The starting design is an antibody Fv modeled against the preprotein translocase subunit YajC from Bacillaceae.

Target sequence: MVVIQYFDNTLLVLTQLVRQIPSVGDDIKIKGRKGKVISVTEMEGNIVRINVAFEKNHQKTIPLIR

Starting design: VH: EVQLVQSGAEVKKPGESLRISCKGSGYDFTLFSIEWVRQMPGKGLEWMGDIFSYYSNTNYSPSFQGHVTISADKSISTAYLQWSSLKASDTAMYYCARLGITTGQAFQYWGQGTLVTVSS VL: DIVMTQTPLSLPVTPGEPASISCKSSQSLFNDYTDDYDLTWYLQKPGQSPQLLIYWASSRASGVPDRFSGSGSGTDFTLKISRVEAEDVGVYYCQNEYERPFTFGQGTKLEIK

Computed backbone of the complex, before any changes:
């Protein structure tokens, strides 16, 4: 089990305990926003930081989620 | 053994500045945000904002934007909440909190609170 | 901003009887990544910091007695206490953790009458 932290640039979007780590290039959807995994970085303590290139929603600011 | 320990109670006058602190221990402080929550006397909880210290990414509730400053010193695992000029309406209990890792997005860890009293 | 509306705001209860608290959000809190609702319940006992009771609308936090249960979906959520005990006195808050600002309900003060 690994803790994943999903980022939109420097904004922490979601922290989640998972069994499998996404790969660079994978498509992902979080709270209605589609995106693509652009980097996967292993951190200490079984934490993996994942940067996602999210699609910008029409007429909506980037969601401030955790 | 995650712990959030806040600075002690403050009694201040209107117009004075103040910085209160929240020190995190038992985990890598740079990997989790610190959340700030206000509770005015006899009132409910209000989310004020948060900081992710690794990137110094700070987010404010619209109600608090421009009224307080949230910051952190990651070298000492400490987040701060700061006023440049206190008002009587800033009298409240202030909590810091941190998200849990197995509890979804819930605030699993809470500091003991810092009571700020601003006498008009 | 997501508005969280709790009812009732004051809840006097006879010990041993059930209690129910409603929380309604102004939009769905469904997290399509986790297939859970980002709705959390806290209890703040007198003189204490808030403590986590329920996460994901229905999951009990560690150490929380099974007389506490959460339910609901979409925008309508309920916290139930099957048999109220004296130690349950305090203020109950629901919170949106779907998106910033992470707003709280107004609180429901549970009292022994």
């Amino acid at each position: 089990m690994v803790v994943i932290q999903y980022f939109d640039n420097t904004l922490l979007v979601l922290t989640q305990l998972v069994r499998q780590i996404p790969s660079v290039g994978d498509d992902i959807k979080i709270k209605g926003r589609k995106g693509k995994v652009i980097s996967v970085t292993e951190m200490e303590g079984n934490i993996v930081r994942i940067n996602v290139a999210f699609e910008k929603n029409h007429q909506k600011t980037i969601p401030l989620i955790r | 053994e995650v712990q959030l320990v806040q600075s002690g109670a403050e009694v201040k006058k209107p117009g004075e500045s103040l910085r209160i602190s929240c020190k995190g221990s038992g985990y890598d402080f740079t990997l989790f945000s610190i959340e700030w929550v206000r509770q005015m006397p006899g009132k409910g909880l209000e989310w004020m904002g948060d900081i992710f210290s690794y990137y110094s990414n700070t987010n404010y509730s619209p109600s608090f934007q421009g009224h307080v400053t949230i910051s952190a010193d990651k070298s000492i695992s400490t987040a701060y909440l700061q006023w440049s000029s206190l008002k009587a309406s800033d009298t409240a209990m202030y909590y810091c909190a941190r998200l849990g890792i197995t509890t979804g997005q819930a605030f699993q860890y809470w500091g003991q609170g810092t009571l700020v009293t601003v006498s008009s | 901003d997501i508005v969280m509306t709790q009812t009732p705001l004051s809840l006097p209860v006879t010990p041993g009887e059930p209690a129910s608290i409603s929380c309604k959000s102004s939009q769905s809190l469904f997290n399509d990544y986790t297939d859970d609702y980002d709705l959390t319940w806290y209890l703040q006992k007198p003189g204490q910091s808030p403590q986590l009771l329920i996460y994901w609308a229905s999951s009990r936090a560690s150490g929380v007695p099974d007389r506490f249960s959460g339910s609901g979906s979409g925008t309508d959520f309920t916290l139930k206490i099957s048999r109220v005990e004296a130690e349950d006195v305090g203020v109950y808050y629901c919170q949106n953790e779907y998106e910033r600002p992470f707003t709280f309900g107004q609180g429901t003060k549970l009292e022994i009458k």

Every complex described here is computed, and every binding outcome is a prediction drawn from those models rather than a measurement. Residues are numbered sequentially along each chain, not by an antibody scheme.

Heavy-chain L31 and F32 rest against target I47, with L31 also reaching target M43, while heavy-chain F52 and Y55 meet target F7. Heavy-chain I101 touches target V3, and heavy-chain Q105 lies against target L14. Light-chain Y33 sits among target Y6, L14, Q16, I28 and I30. Light-chain N31, D32, D38 and Y98 gather around target K31, with D38 forming a salt bridge to it.

What happens with heavy-chain I101G?

Result: A large predicted loss. The isoleucine in CDR-H3 makes a hydrophobic contact with target V3, and with glycine the antibody cannot be placed reliably. Losing that contact, or loosening the loop, may be responsible.

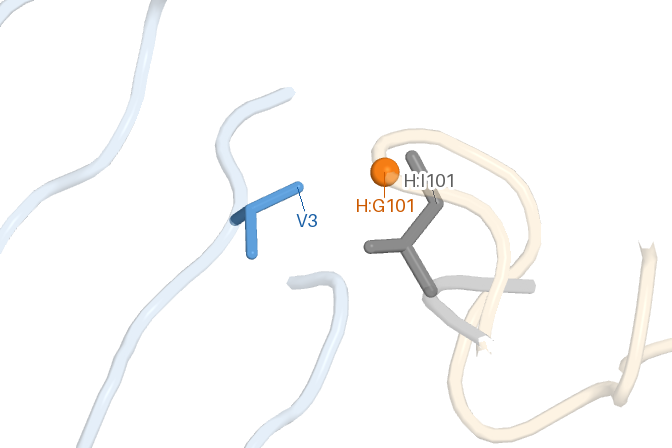
Heavy-chain I101G beside target V3, with the old side chain gray, the new residue orange and the target blue. Here and below, any dashes link polar atoms that lie close in one sampled model; a bond that most other predictions lack is treated as absent in the text.

What if heavy-chain I101G comes with light-chain N31E?

Result: This mutant outperforms the starting design in silico and becomes the incumbent, carrying both mutations forward. In CDR-L1, asparagine simply lay against target K31; glutamate forms a salt bridge with it, hydrogen-bonds to its backbone and reaches target L14 and I30. The pose shifts, light-chain D32 gives up its contacts with target K31 and G32, and heavy-chain G101 only grazes the target. Since I101G alone fares badly, the glutamate appears to drive the gain, plausibly through charge pairing.

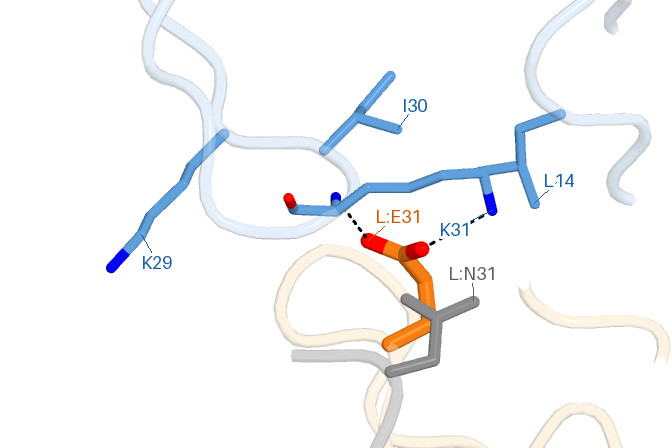
Light-chain N31E among target L14, K29, I30 and K31.

How does light-chain T34S fare?

Result: It underperforms the incumbent in silico by a wide margin. This CDR-L1 threonine leans on target Q16, and the serine mutant has no dependable pose. Serine keeps the hydroxyl and drops only a methyl group, so the contacts do not explain an effect this large.

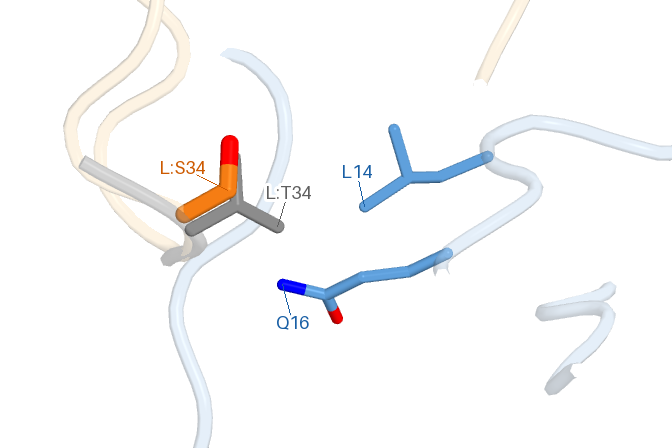
Light-chain T34S near target L14 and Q16.

What comes of pairing heavy-chain Q105I with light-chain R100I?

Result: The pair is expected to reduce affinity sharply. In the incumbent, the CDR-H3 glutamine contacts target L14 and hydrogen-bonds to the backbone of target T15, while the CDR-L3 arginine bonds to the backbone of target L12. Isoleucine side chains can make neither bond, which may be why no clear pose emerges, though the two effects cannot be separated.

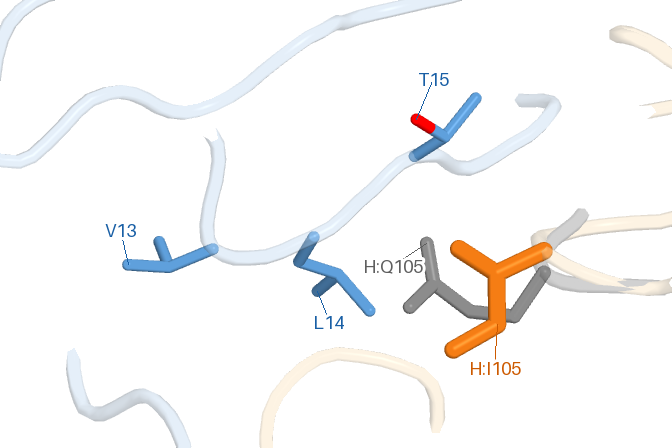
Heavy-chain Q105I, laid onto the earlier pose, with target V13, L14 and T15.

What about light-chain E31D together with light-chain Y98D?

Result: The predicted loss is large. Both original residues lie against target K31 and form hydrogen bonds with it, and the mutant's placement is uncertain. Aspartate offers a matching charge, but it is shorter than glutamate and lacks the broad ring of the CDR-L3 tyrosine. Negative charge near this lysine seems insufficient by itself.

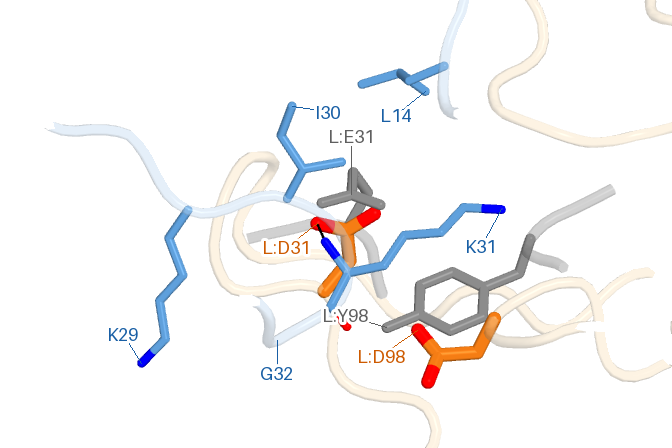
Light-chain E31D and Y98D around target K29, I30, K31 and G32.

What does light-chain D38Q do?

Result: It is expected to enhance affinity, and it joins the incumbent. This CDR-L1 aspartate has already lost its starting salt bridge and only brushes target L14 and K31; glutamine brushes target L14 and Q16. Such faint contacts explain little. One possibility is that removing an unpaired negative charge suits an acidic loop that now also holds light-chain E31.

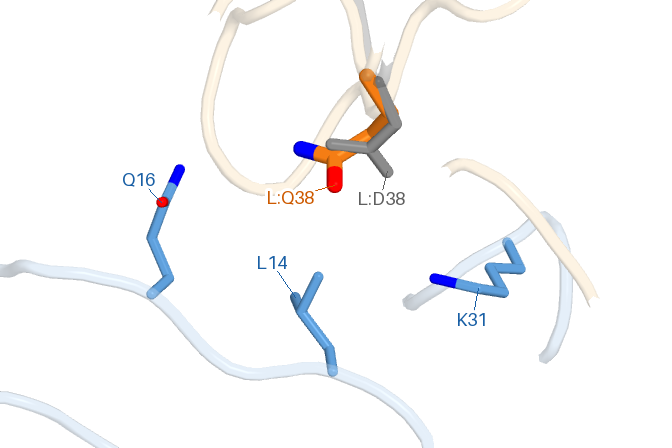
Light-chain D38Q with target L14, Q16 and K31.

How do heavy-chain Y55A and light-chain Y98P fare together?

Result: They underperform badly in silico. The CDR-H2 tyrosine covers target F7 and T10, and the light-chain tyrosine flanks target K31. The mutant adopts a different pose, where alanine skims target V2 and N46 and proline keeps no consistent contact. Removing aromatic surface from both chains may undo the original fit, and proline could also distort its loop.

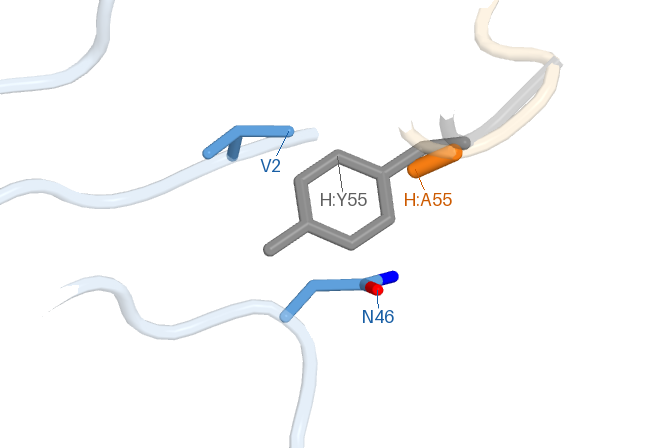
Heavy-chain Y55A near target V2 and N46, with the old binder laid onto the new pose.

What follows from heavy-chain Y54R?

Result: A steep predicted loss. This CDR-H2 tyrosine makes only glancing contact with target R49. Arginine forms a salt bridge with target E42, but in a different pose. A positive charge may be unwelcome beside target R49, and a new salt bridge need not mean a better interface overall.

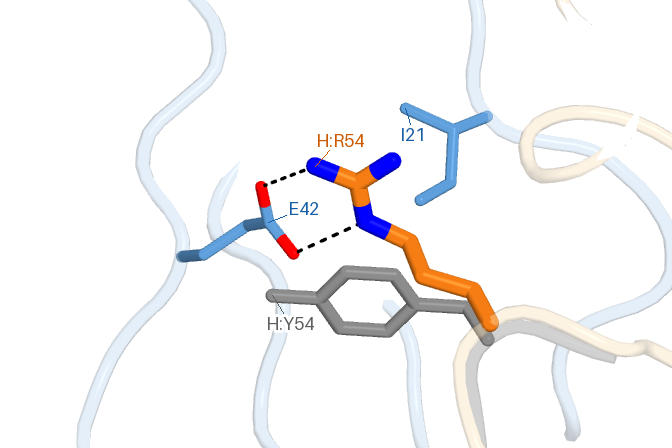
Heavy-chain Y54R near target I21 and E42, with the old binder laid onto the new pose.

What if light-chain E31N is combined with light-chain E99G?

Result: Predicted affinity falls far below the incumbent's. Returning to asparagine removes the charge that pairs with target K31, and the complex has no trustworthy arrangement. Light-chain E99 hardly reaches that lysine, but glycine removes another negative charge and may loosen CDR-L3, so either mutation could contribute.

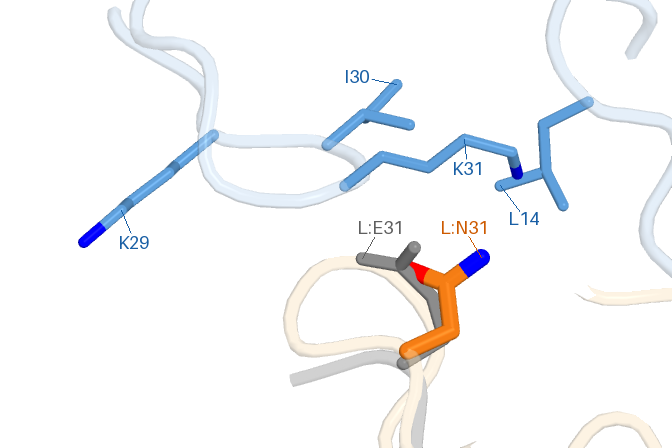
Light-chain E31N, laid onto the earlier pose, with target L14, K29, I30 and K31.

How does heavy-chain F52L compare?

Result: It strongly underperforms in silico. The CDR-H2 phenylalanine sits against target F7 and R49, whereas the leucine mutant cannot be positioned with confidence. Leucine is still hydrophobic, which suggests that the flat ring matters: it suits both an aromatic neighbor and an arginine.

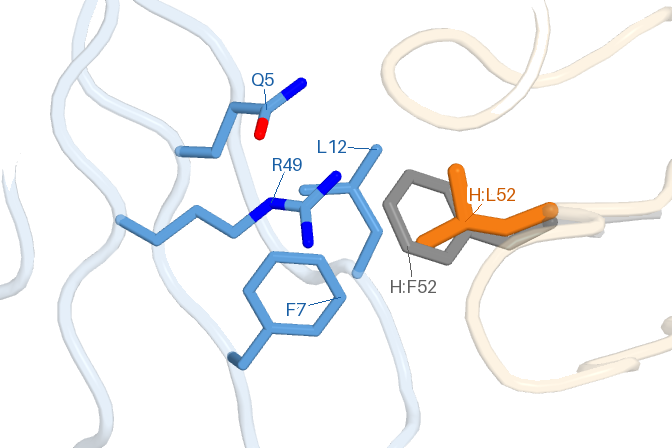
Heavy-chain F52L, laid onto the earlier pose, with target Q5, F7, L12 and R49.

And heavy-chain Y55D with light-chain Y98H?

Result: This mutant shows a large predicted loss. In a different pose, aspartate trades the tyrosine's contacts with target F7 and T10 for hydrogen bonds to the backbone of target M1 and V2. Histidine keeps no steady hold on target K31 or any other residue. As before, both tyrosines change together, so their individual importance is unresolved.

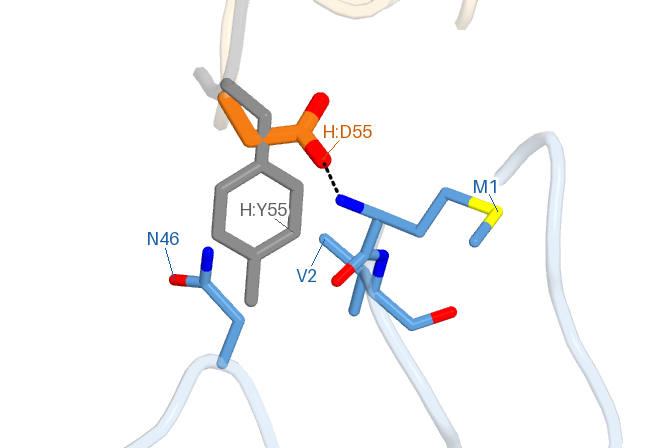
Heavy-chain Y55D near target M1, V2 and N46, with the old binder laid onto the new pose.

What is the effect of light-chain E31W?

Result: It is expected to reduce affinity greatly. Tryptophan cannot reproduce the glutamate's salt bridge to target K31, its bulk may crowd the site around target I30, and no reliable pose is found. This single mutation supports the idea that glutamate's charge and shape suit the position.

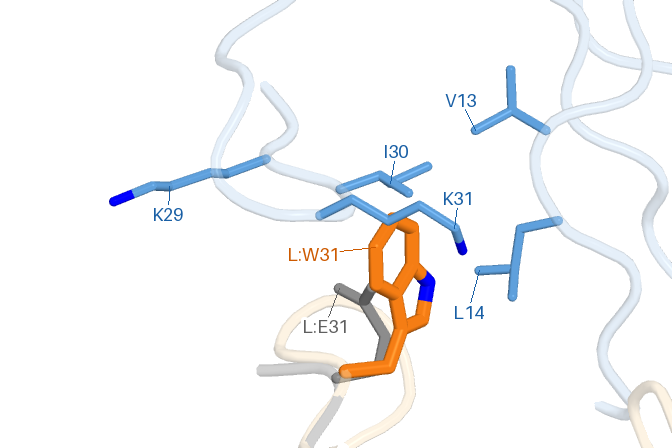
Light-chain E31W, laid onto the earlier pose, with target L14, I30 and K31.

What do heavy-chain T102M and light-chain W56Y do as a pair?

Result: They bring a large predicted loss. The CDR-H3 threonine lies at the fringe of target V3 and L17, while the CDR-L2 tryptophan rests on target Q16 and hydrogen-bonds to it. The mutant's pose is unresolved. Methionine might need too much room, or tyrosine might misplace the hydrogen-bonding group.

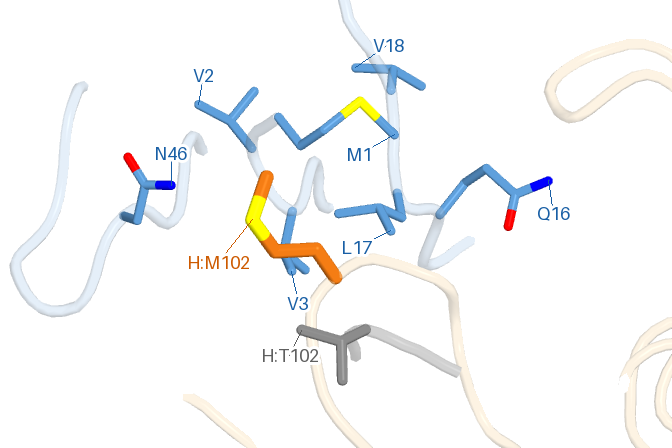
Heavy-chain T102M, laid onto the earlier pose, with target V3, Q16 and L17.

What happens with light-chain R100T?

Result: The mutant falls well short of the incumbent in silico. Arginine hydrogen-bonds to the backbone of target L12, and with threonine no convincing pose appears. Threonine can donate a hydrogen bond but is probably too short to span the gap.

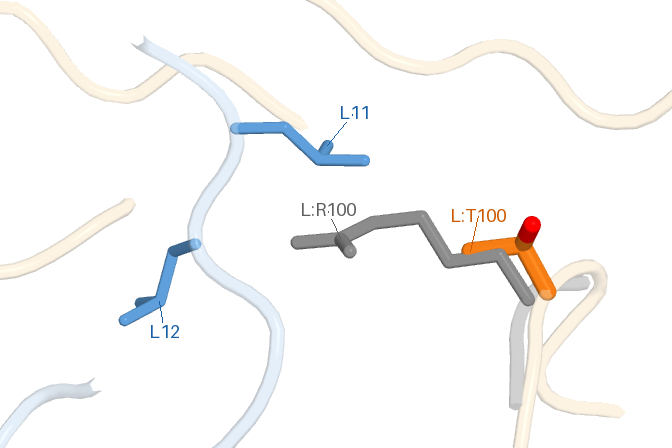
Light-chain R100T, laid onto the earlier pose, with target L11 and L12.

And light-chain R100K?

Result: A predicted loss, though milder than with threonine. Lysine keeps the positive charge but only grazes target L12, without the backbone hydrogen bond. Elsewhere, heavy-chain T30 loses its backbone bond to target R49, and heavy-chain N57 loses its packing against target T10. Arginine's reach and guanidinium group seem to matter beyond charge.

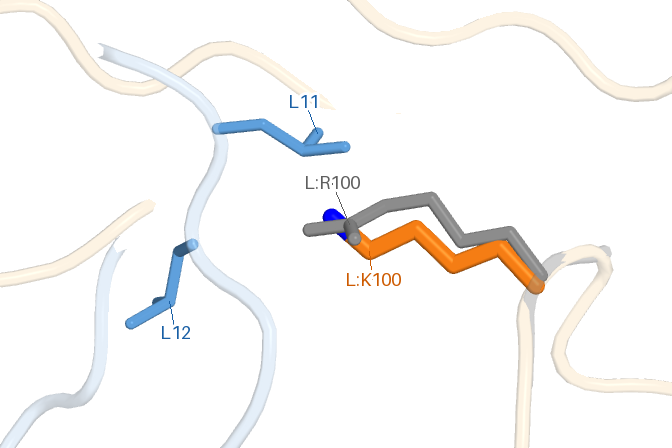
Light-chain R100K beside target L11 and L12.

What if heavy-chain L31R accompanies heavy-chain F52L?

Result: Affinity is expected to drop substantially. The CDR-H1 leucine occupies a hydrophobic patch at target M43 and I47, an unlikely home for arginine, and the mutant has no well-defined pose. However, F52L already gives a large predicted loss alone, so this shows only that L31R does not rescue it.

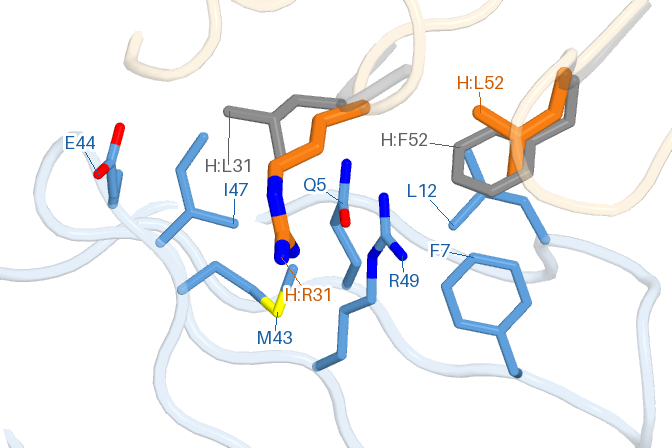
Heavy-chain L31R and F52L, laid onto the earlier pose, with target F7, M43, I47 and R49.

How does heavy-chain Y54L fare alongside light-chain T34N?

Result: The combination underperforms heavily in silico. In this incumbent, the threonine both touches and hydrogen-bonds to target Q16, while the tyrosine scarcely meets target R49. The mutant cannot be placed securely. Asparagine may present its polar group at the wrong distance, but losing the heavy-chain ring could matter too.

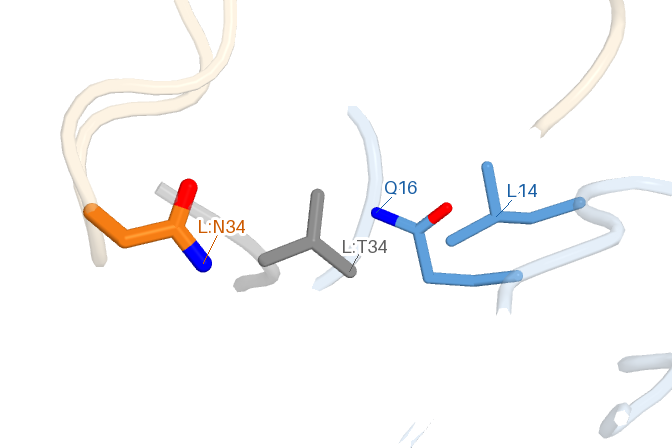
Light-chain T34N, laid onto the earlier pose, with target L14 and Q16.

What does light-chain T34S do in the present incumbent?

Result: It yields a predicted gain and is kept. Serine stays against target Q16 but loses the hydrogen bond, while heavy-chain Q105 gains one to target T15. The smaller side chain may let the interface settle differently. The same mutation gave a large predicted loss earlier, and the backgrounds differ only by light-chain D38Q, so any such benefit appears to depend on that glutamine. The contacts do not reveal why.

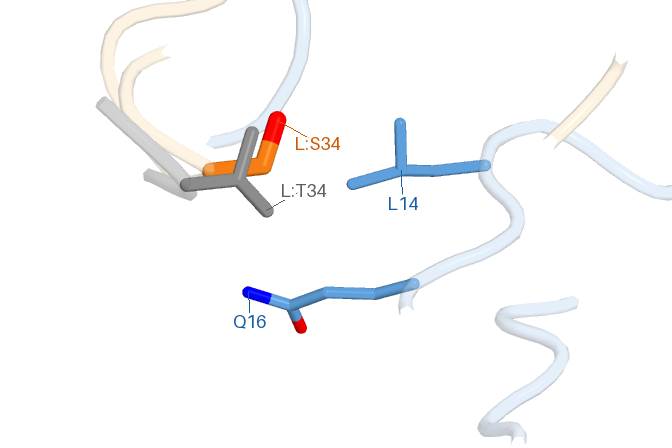
Light-chain T34S with target L14 and Q16.

This mutant is the best design overall, and it far outperforms the start in silico with a confidently modeled interface. It carries heavy-chain I101G and light-chain N31E, T34S and D38Q.

Final design: VH: EVQLVQSGAEVKKPGESLRISCKGSGYDFTLFSIEWVRQMPGKGLEWMGDIFSYYSNTNYSPSFQGHVTISADKSISTAYLQWSSLKASDTAMYYCARLGGTTGQAFQYWGQGTLVTVSS VL: DIVMTQTPLSLPVTPGEPASISCKSSQSLFEDYSDDYQLTWYLQKPGQSPQLLIYWASSRASGVPDRFSGSGSGTDFTLKISRVEAEDVGVYYCQNEYERPFTFGQGTKLEIK

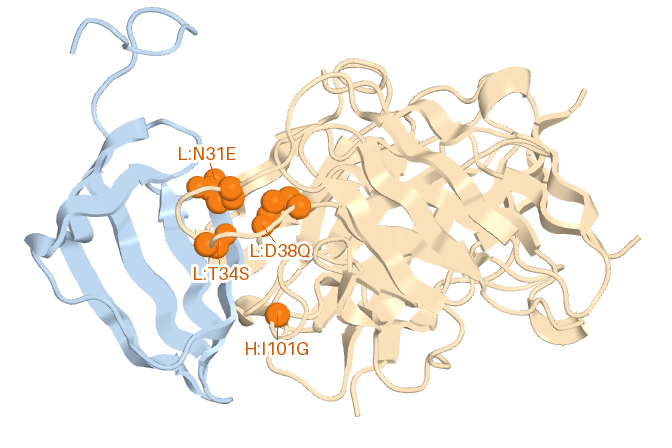
The whole final complex, with the target pale blue, the binder pale orange and the side chains that differ from the start as orange spheres.

What does this target want from a binder?

The predictions favor a glutamate at light-chain 31 to pair with target K31, flanked by light-chain Y98, with light-chain Y33 spread over target Y6, I28, K29 and I30. They favor aromatic surface against target F7, most clearly heavy-chain F52, with heavy-chain Y55 alongside. Hydrophobic heavy-chain L31 and F32 cover the patch around target I47. Long polar side chains reach the target's backbone, light-chain R100 at target L12 and heavy-chain Q105 at target T15, and even lysine is an inferior substitute for that arginine in the models.

Near target Q16, the predictions favor neutral glutamine at light-chain 38, and serine at light-chain 34 only once that glutamine is present. Heavy-chain G101 is likewise accepted in the company of light-chain E31, with no evidence that it helps by itself.

The models disfavor bulky tryptophan at light-chain 31, shorter side chains at light-chain 100, leucine in place of the ring at heavy-chain 52, arginine at heavy-chain 54 beside target R49, and replacing heavy-chain Y55 and light-chain Y98 together.